Client: The target is a DUF306 domain-containing protein from Corynebacterium halotolerans: MAVGAAAGALLLCGCDSPPGEDAPDPEGTWGSREPGHPELTLEADGRAHGTDGCNQFTGSWYLADTEITFVDMTSTLMACENVDDWFADAATATIDDDTMHCFDAAGREIGTLPRQG

The starting antibody Fv, numbered sequentially along each chain: VH: DVQLQESGPSLVKPSQTLSLTCSVTGDLVKSARWSWIRKFPGNRLEYMGYVNNRGKTRYNPSLKSRISITRDTSKNQYYLDLNSVTTEDTATYYCANYGYTYWGQGTLVTVSA VL: DIVLTQSPATLSVTPGNSVSLSCRASQSVVKLLHWYQQKSHESPRLLIKYATTLESGIPSRFSGSGSGTDFTLSINSVETEDFGMYFCQQTMSFPWTFGGGTKLEIK

Predicted structure:
Amino acid sequence: MAVGAAAGALLLCGCDSPPGEDAPDPEGTWGSREPGHPELTLEADGRAHGTDGCNQFTGSWYLADTEITFVDMTSTLMACENVDDWFADAATATIDDDTMHCFDAAGREIGTLPRQG
Amino acid sequence: DVQLQESGPSLVKPSQTLSLTCSVTGDLVKSARWSWIRKFPGNRLEYMGYVNNRGKTRYNPSLKSRISITRDTSKNQYYLDLNSVTTEDTATYYCANYGYTYWGQGTLVTVSA
Amino acid sequence: DIVLTQSPATLSVTPGNSVSLSCRASQSVVKLLHWYQQKSHESPRLLIKYATTLESGIPSRFSGSGSGTDFTLSINSVETEDFGMYFCQQTMSFPWTFGGGTKLEIK
């Protein structure tokens, strides 16, 4: 299920929020450049790539209403000690201002990524 | 392992409110997003709505403000209220996680006079 | 609302043979199309997510293909346990919708 938490008063597209909320803007880079931390880049053409802190990944992203869905994600197969590679389990995400909330395939929130800026 | 179980009345009279509970074990209601889905006689499935991990909801427009989905994180439960029911609301009601990997067993609710 | 049309409505097959089930969307859902099995007196079971990704624990004889508006669920060498209803679901545009189902039955 690929619908975000955005609420808007007027539009059927995901942000039926109180006046003043903006549509999500997923394109760009999210997370941290620090080693061992997830970094995700979402390209305008639908490509997604980055690291979960341990492995490099590539794939696709789609915005369905207000929810980002990650599809066809493939990664390298390294083993890393002392790295919390939680982003490897991300299936969907929603955006709240400059914070991306990531969810696993069961719909559980598993972490957040700040917008890089 | 995650398990969901619906509970509530099996018979509701027209114009009343249908109220169901989904009890969740193996995961925290506060940490995830949860759905209600129903299956009408004749095998038509309808997605009713969800409540997310921040307590916000989204509802199928076909239900026109008759629907309310709420949760009680202290009891690890979430709920469906469907107001002003008619016989056309007779269906099997399922709770499910947002990823649809875990479903309750379903509960048949019949609306009749 | 995006309408999903499943065909055929009923498919009779002898165990051991292979089958394909069709789901067509009224507008593009890209790859946000999922397949479920539901046997009598059971809850739906997710088989395939995002058109092609096999859900954990589902036998490899199941596979999915397609994108955009035309999708196929294939079952290679049908087993007796596979008989039941099959539904597709889209999650591209809310409200999410289901197809009308294909009944897979023994020939």

Consultant: All structures and outcomes here are computed predictions, not laboratory measurements.

Client: The first round is VL Val30→Gly. The valine rests against target Tyr62. What happens?

Consultant: The variant is predicted to bind far worse, with no reliable placement on the target. Losing a hydrophobic contact or loosening the loop may be costly in this background. The starting design remains the reference.

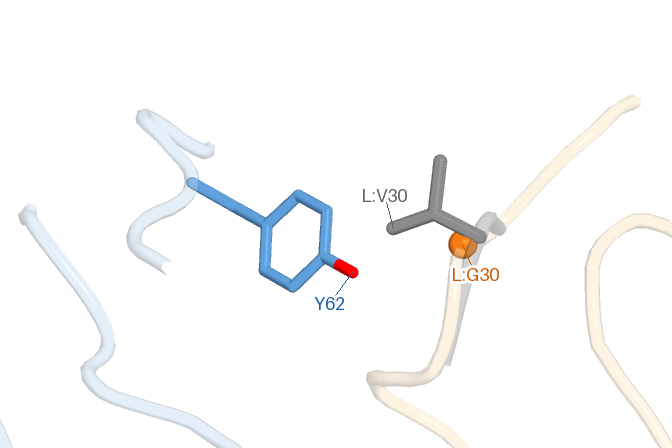
VL Val30→Gly overlaid on the reference pose near target Tyr62, with the old side chain gray, the new residue orange and the target blue. Dashes in these pictures mark polar contacts in a single prediction; some don't hold up in repeat predictions, and the text doesn't count them.

Client: And VH Asn97→Leu + VL Met92→Tyr? Asn97 hydrogen-bonds to the backbone of target Ala106, while Met92 grazes target Leu63, Ala64 and Asp65.

Consultant: This is predicted to diminish binding, and the pose is uncertain. Leucine's side chain cannot make that hydrogen bond, though either edit could be responsible.

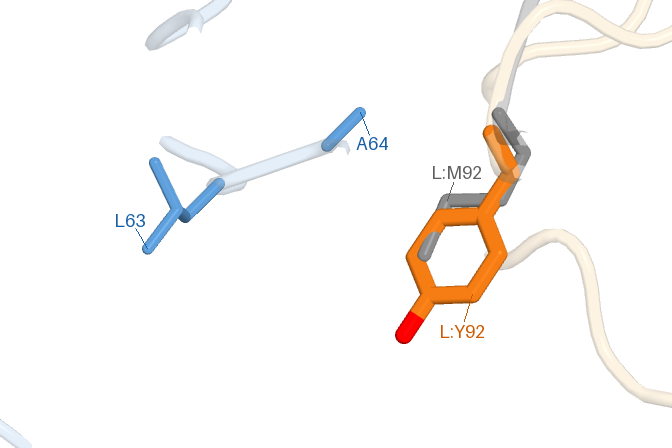
VL Met92→Tyr with target Leu63 and Ala64.

Client: What about VH Arg33→Tyr + VH Arg58→Lys? Arg33 forms a salt bridge with target Glu67 and also contacts Thr92, Phe103 and Gly107. Arg58 pairs with target Asp65.

Consultant: The pair is predicted to be very damaging. No dependable pose emerges, but tyrosine lacks the charge to complement Glu67, a plausible cause.

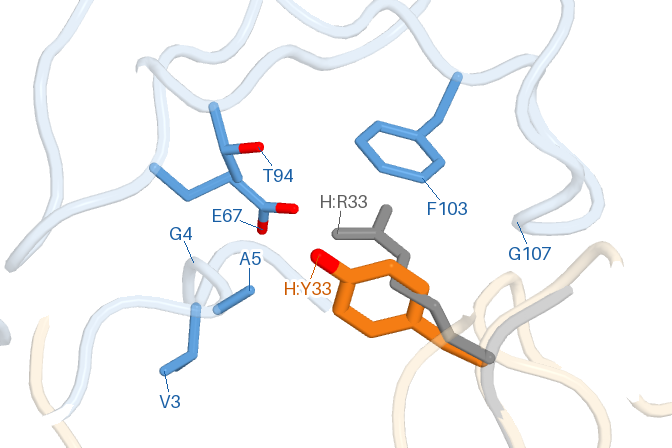
VH Arg33→Tyr overlaid on the reference pose near target Glu67, Phe103 and Gly107.

Client: VH Tyr102→Asp changes a residue with no consistent target contact. Does it matter?

Consultant: It is predicted to bind worse, with an uncertain pose. The contacts do not explain why.

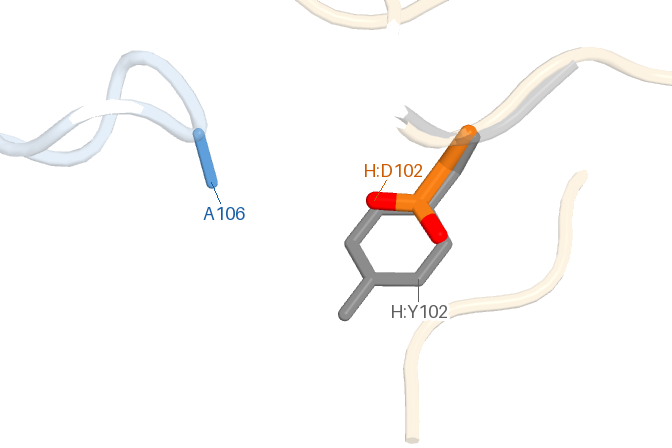
VH Tyr102→Asp overlaid on the reference pose near target Ala106.

Client: And VH Asn52→Pro, another position without a regular contact?

Consultant: That is predicted to boost binding and becomes the reference. Proline makes no lasting contact either, but VH Arg54 leaves target Asp96 to lie against His101 and pair with Glu109, while VH Asn53 eases off target Phe103. Proline's restricted backbone may reshape CDR-H2.

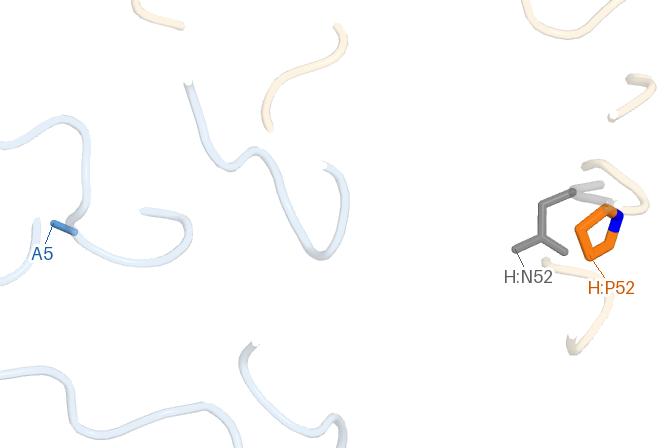
VH Asn52→Pro with target Ala5.

Client: Next is VH Asn97→Ser + VL Lys31→Ser. Asn97 bonds to target Ala106, and Lys31 forms a salt bridge with target Asp72.

Consultant: Predicted binding is worse. Both bonds disappear, and the serines only brush target Ala106 and Val71, respectively. They are probably too short, and neither supplies a charge.

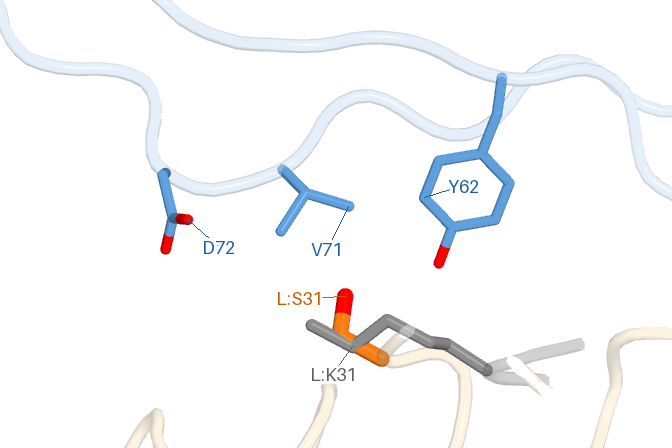
VL Lys31→Ser with target Tyr62, Val71 and Asp72.

Client: How about VH Ser31→Asp + VL Val30→Gly? Ser31 shares a backbone hydrogen bond with target Glu109, and Val30 contacts target Tyr62.

Consultant: Together they are predicted to be advantageous, and both carry forward. Asp31 keeps the backbone bond, and Gly30 skims Tyr62. VH Tyr98 gains contact with target Gly107, and VL Phe94 a backbone hydrogen bond to target Asp65. VH Arg33 loses its bonds to target Thr92 and Gly107, and VH Asp27 its packing against target Arg108.

Aspartate may suit that nearby positive Arg108. However, the glycine alone was predicted to be very damaging before VH Pro52 arrived, so context seems to matter and neither edit earns sole credit.

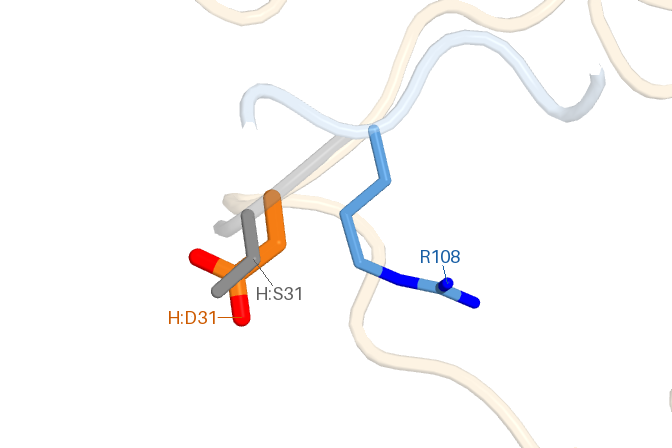
VH Ser31→Asp with target Arg108.

Client: What of VH Asn53→Lys + VH Gly99→Phe? Asn53 lightly touches target Phe103, Gly107 and Glu109, and Gly99 grazes target Ala105 and Ala106.

Consultant: They are predicted to diminish binding sharply, leaving no trustworthy pose. The larger side chains may crowd this target loop.

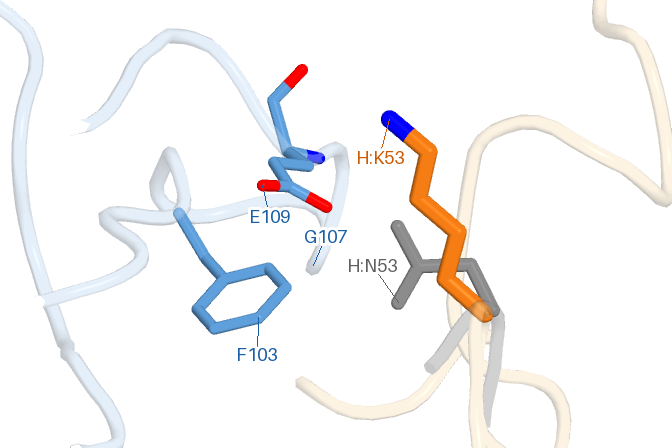
VH Asn53→Lys overlaid on the reference pose near target Phe103, Gly107 and Glu109.

Client: And VH Gly99→Val + VL Gly30→Ile? The first glycine skims target Ala105 and Ala106, the second target Tyr62.

Consultant: This variant is predicted to bind worse. Both new side chains pack against those neighbours, but VL Lys31 loses packing with target Tyr62 and Val71, as does VH Tyr98 with target Gly107. The added bulk may displace more useful contacts.

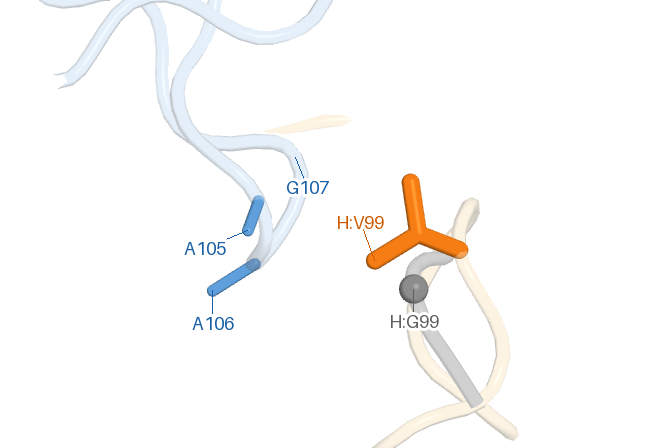
VH Gly99→Val with target Ala105, Ala106 and Gly107.

Client: Next, VH Asp31→Ala + VH Tyr98→Arg. Asp31 has the backbone bond to target Glu109. Tyr98 hydrogen-bonds to target Glu67 and lies against it and Gly107.

Consultant: A large loss of binding is predicted, without a reliable pose. Alanine could keep a backbone bond, so likelier causes are the lost aromatic ring or a more positive surface near target Arg108.

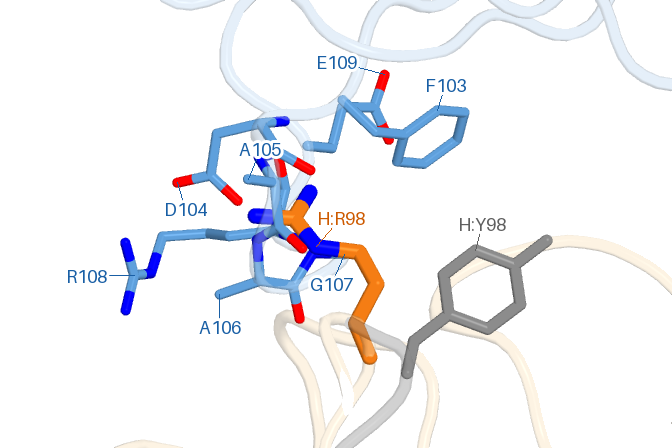
VH Tyr98→Arg overlaid on the reference pose near target Phe103 through Glu109.

Client: What does VL Leu32→Tyr do? The leucine sits against target Tyr62 and Thr69.

Consultant: It is predicted to be damaging. Tyrosine adds contact with target Ala64 and a hydrogen bond to Thr69, but the pose shifts, and VL Lys31 and VH Tyr98 lose packing. The ring probably fits only at their expense.

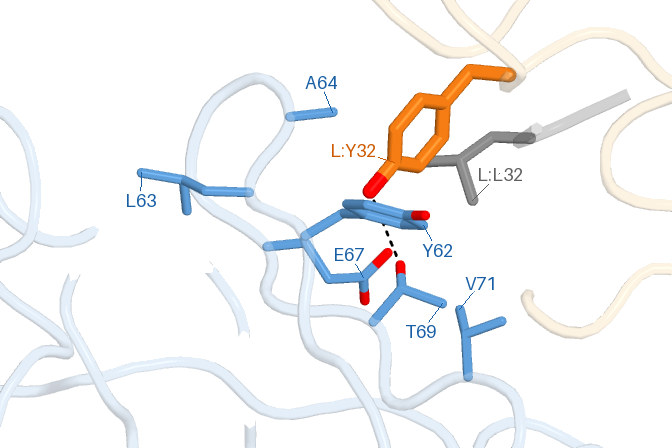
VL Leu32→Tyr with target Tyr62, Ala64 and Thr69.

Client: And VL Gly30→Met + VL Lys31→Tyr? Gly30 brushes target Tyr62, while Lys31 lies along target Tyr62 and Val71 and pairs with Asp72.

Consultant: The combination is predicted to bind far worse. Methionine settles against Tyr62, but the new tyrosine hardly reaches it. The salt bridge goes, as does the VL Phe94 bond to target Asp65, and extra hydrophobic contact apparently cannot compensate.

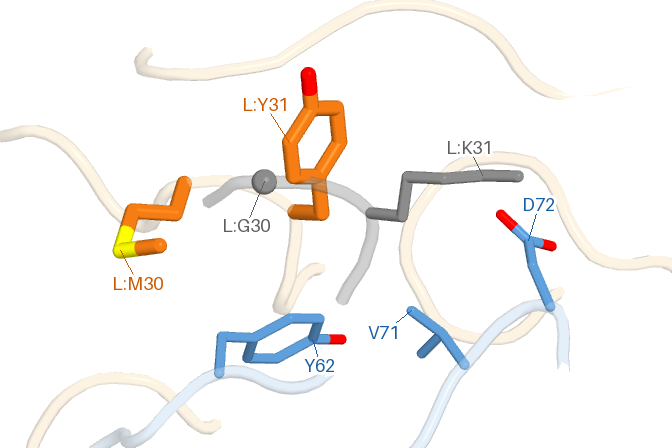
VL Gly30→Met + VL Lys31→Tyr with target Tyr62, Val71 and Asp72.

Client: How does VH Ala32→Lys fare? The alanine makes glancing contact with target Ala106, Gly107 and Arg108.

Consultant: It is predicted to diminish binding greatly, and the pose is unresolved. A long, positive side chain may lack room or be repelled by Arg108.

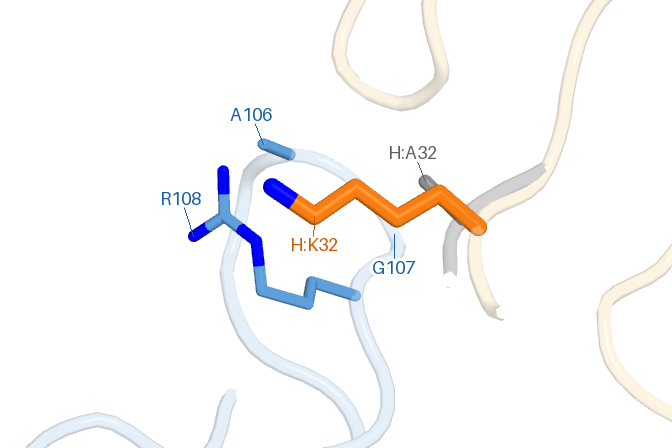
VH Ala32→Lys overlaid on the reference pose near target Ala106, Gly107 and Arg108.

Client: What about VH Arg33→Tyr + VH Asn53→Leu? Arg33 pairs with target Glu67, and Asn53 grazes target Phe103, Gly107 and Glu109.

Consultant: Much worse binding is predicted, with no dependable placement. Both rounds replacing Arg33 fare badly, which suggests its salt bridge matters, although neither isolates it.

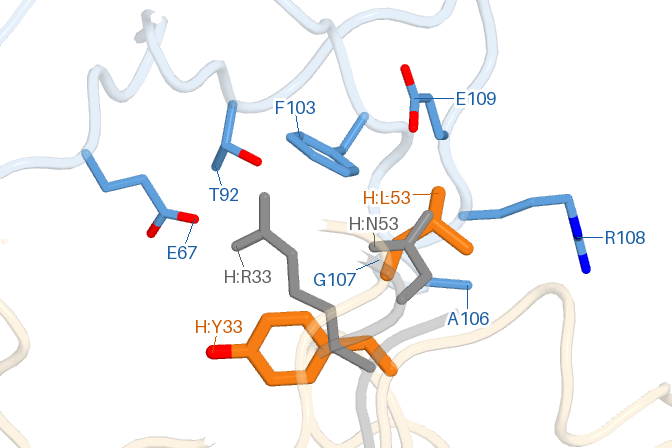
VH Arg33→Tyr + VH Asn53→Leu overlaid on the reference pose near target Glu67, Phe103 and Glu109.

Client: And VL Lys31→Tyr alone, replacing the residue that contacts target Tyr62, Val71 and Asp72?

Consultant: That is predicted to be severely damaging. Tyrosine packs against Tyr62, but the Asp72 salt bridge vanishes and VL Phe94 again loses its bond. Taken with the serine variant, this points to a need for lysine's reach and charge.

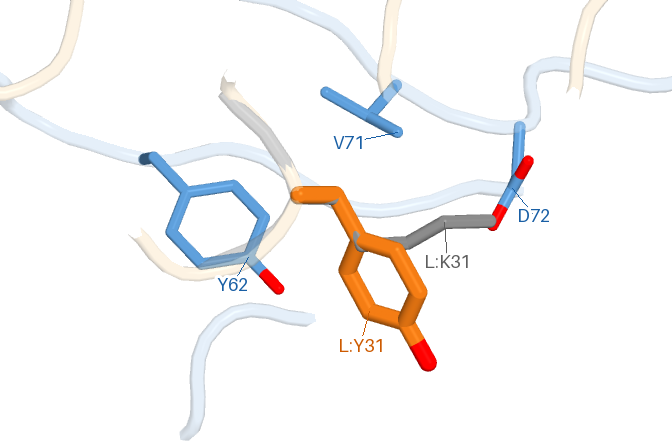
VL Lys31→Tyr with target Tyr62, Val71 and Asp72.

Client: Next is VH Arg58→Lys + VL Tyr50→His. Arg58 forms a salt bridge with target Asp65, and Tyr50 covers target Thr69 and Val71.

Consultant: This pair is predicted to bind better and becomes the reference. Lys58 has no persistent contact, His50 keeps only Val71, and VH Arg33 gains packing against target Gly107. Smaller residues may let the interface settle, but the contacts do not clearly explain the gain or assign it to either edit.

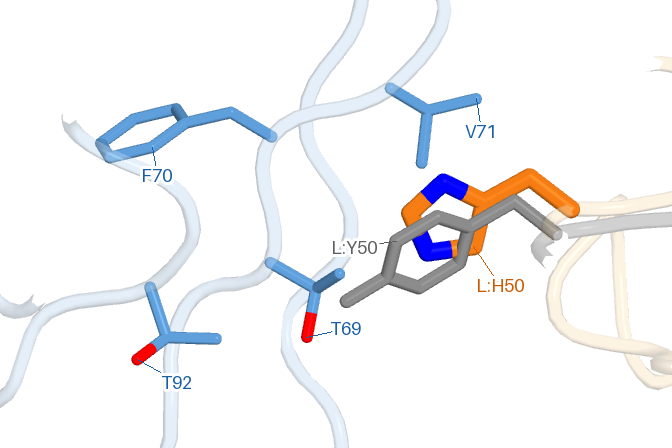
VL Tyr50→His with target Thr69 and Val71.

Client: And VH Asn53→Tyr + VL Ser93→Gly? Asn53 brushes target Phe103 and Gly107 through Glu109, and Ser93 just reaches target Asp65.

Consultant: They are predicted to diminish binding. Tyr53 presses against Phe103 and Glu109, and Gly93 still grazes Asp65, but VH Arg33 loses its Gly107 packing. The ring may crowd Arg33, or glycine may loosen CDR-L3.

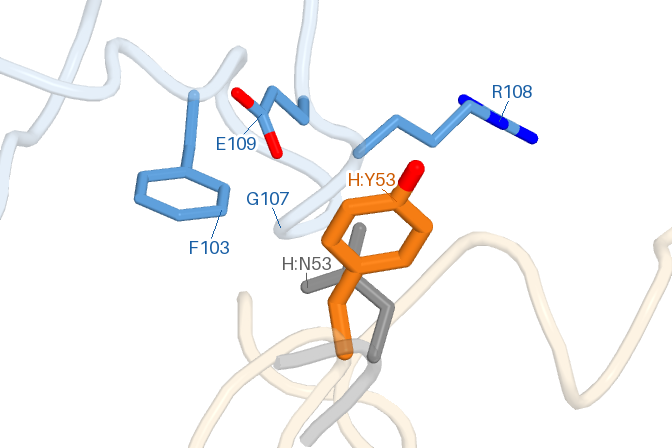
VH Asn53→Tyr with target Phe103, Gly107, Arg108 and Glu109.

Client: Which design comes out best?

Consultant: The one carrying VH Ser31→Asp + VH Asn52→Pro + VH Arg58→Lys + VL Val30→Gly + VL Tyr50→His, which is predicted to bind far better than the start, with a confidently modelled interface: VH: DVQLQESGPSLVKPSQTLSLTCSVTGDLVKDARWSWIRKFPGNRLEYMGYVPNRGKTKYNPSLKSRISITRDTSKNQYYLDLNSVTTEDTATYYCANYGYTYWGQGTLVTVSA VL: DIVLTQSPATLSVTPGNSVSLSCRASQSVGKLLHWYQQKSHESPRLLIKHATTLESGIPSRFSGSGSGTDFTLSINSVETEDFGMYFCQQTMSFPWTFGGGTKLEIK

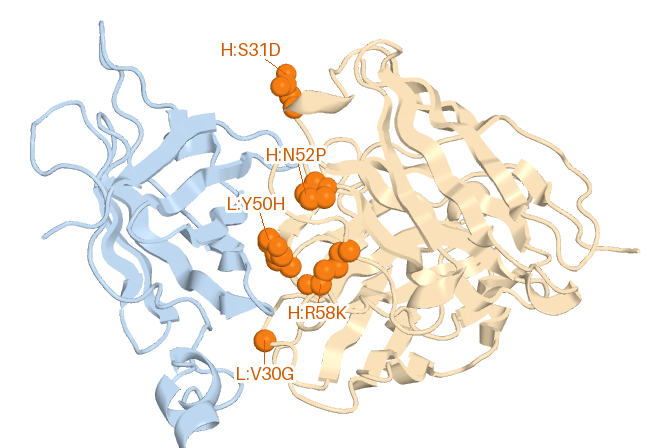
The final complex, with the target pale blue, the binder pale orange and side chains that differ from the start as orange spheres.

Client: So what does this target want from a binder?

Consultant: The predictions favor long, positive side chains facing its acidic residues: VL Lys31 at target Asp72, the best supported, then VH Arg33 at target Glu67 and VH Arg54 at target Glu109. Target Arg108 takes acidic partners, pairing with VH Asp27 and resting against VH Asp31.

Around these, they favor aromatic VH Tyr98 hydrogen-bonding to target Glu67, moderately sized VL Leu32 and His50 over target Tyr62, Thr69 and Val71, and VH Pro52, probably for loop shape. Backbone bonds link VH Gly99 to target Ala105 and VL Phe94 to target Asp65.

They disfavor removing the charge at VL Lys31 or VH Arg33, and replacing VH Asn97 or Tyr102 looks risky. Variants that enlarge VH Ala32, Asn53 or Gly99, or VL Leu32, are all predicted to bind worse, even when the larger residue gains contacts.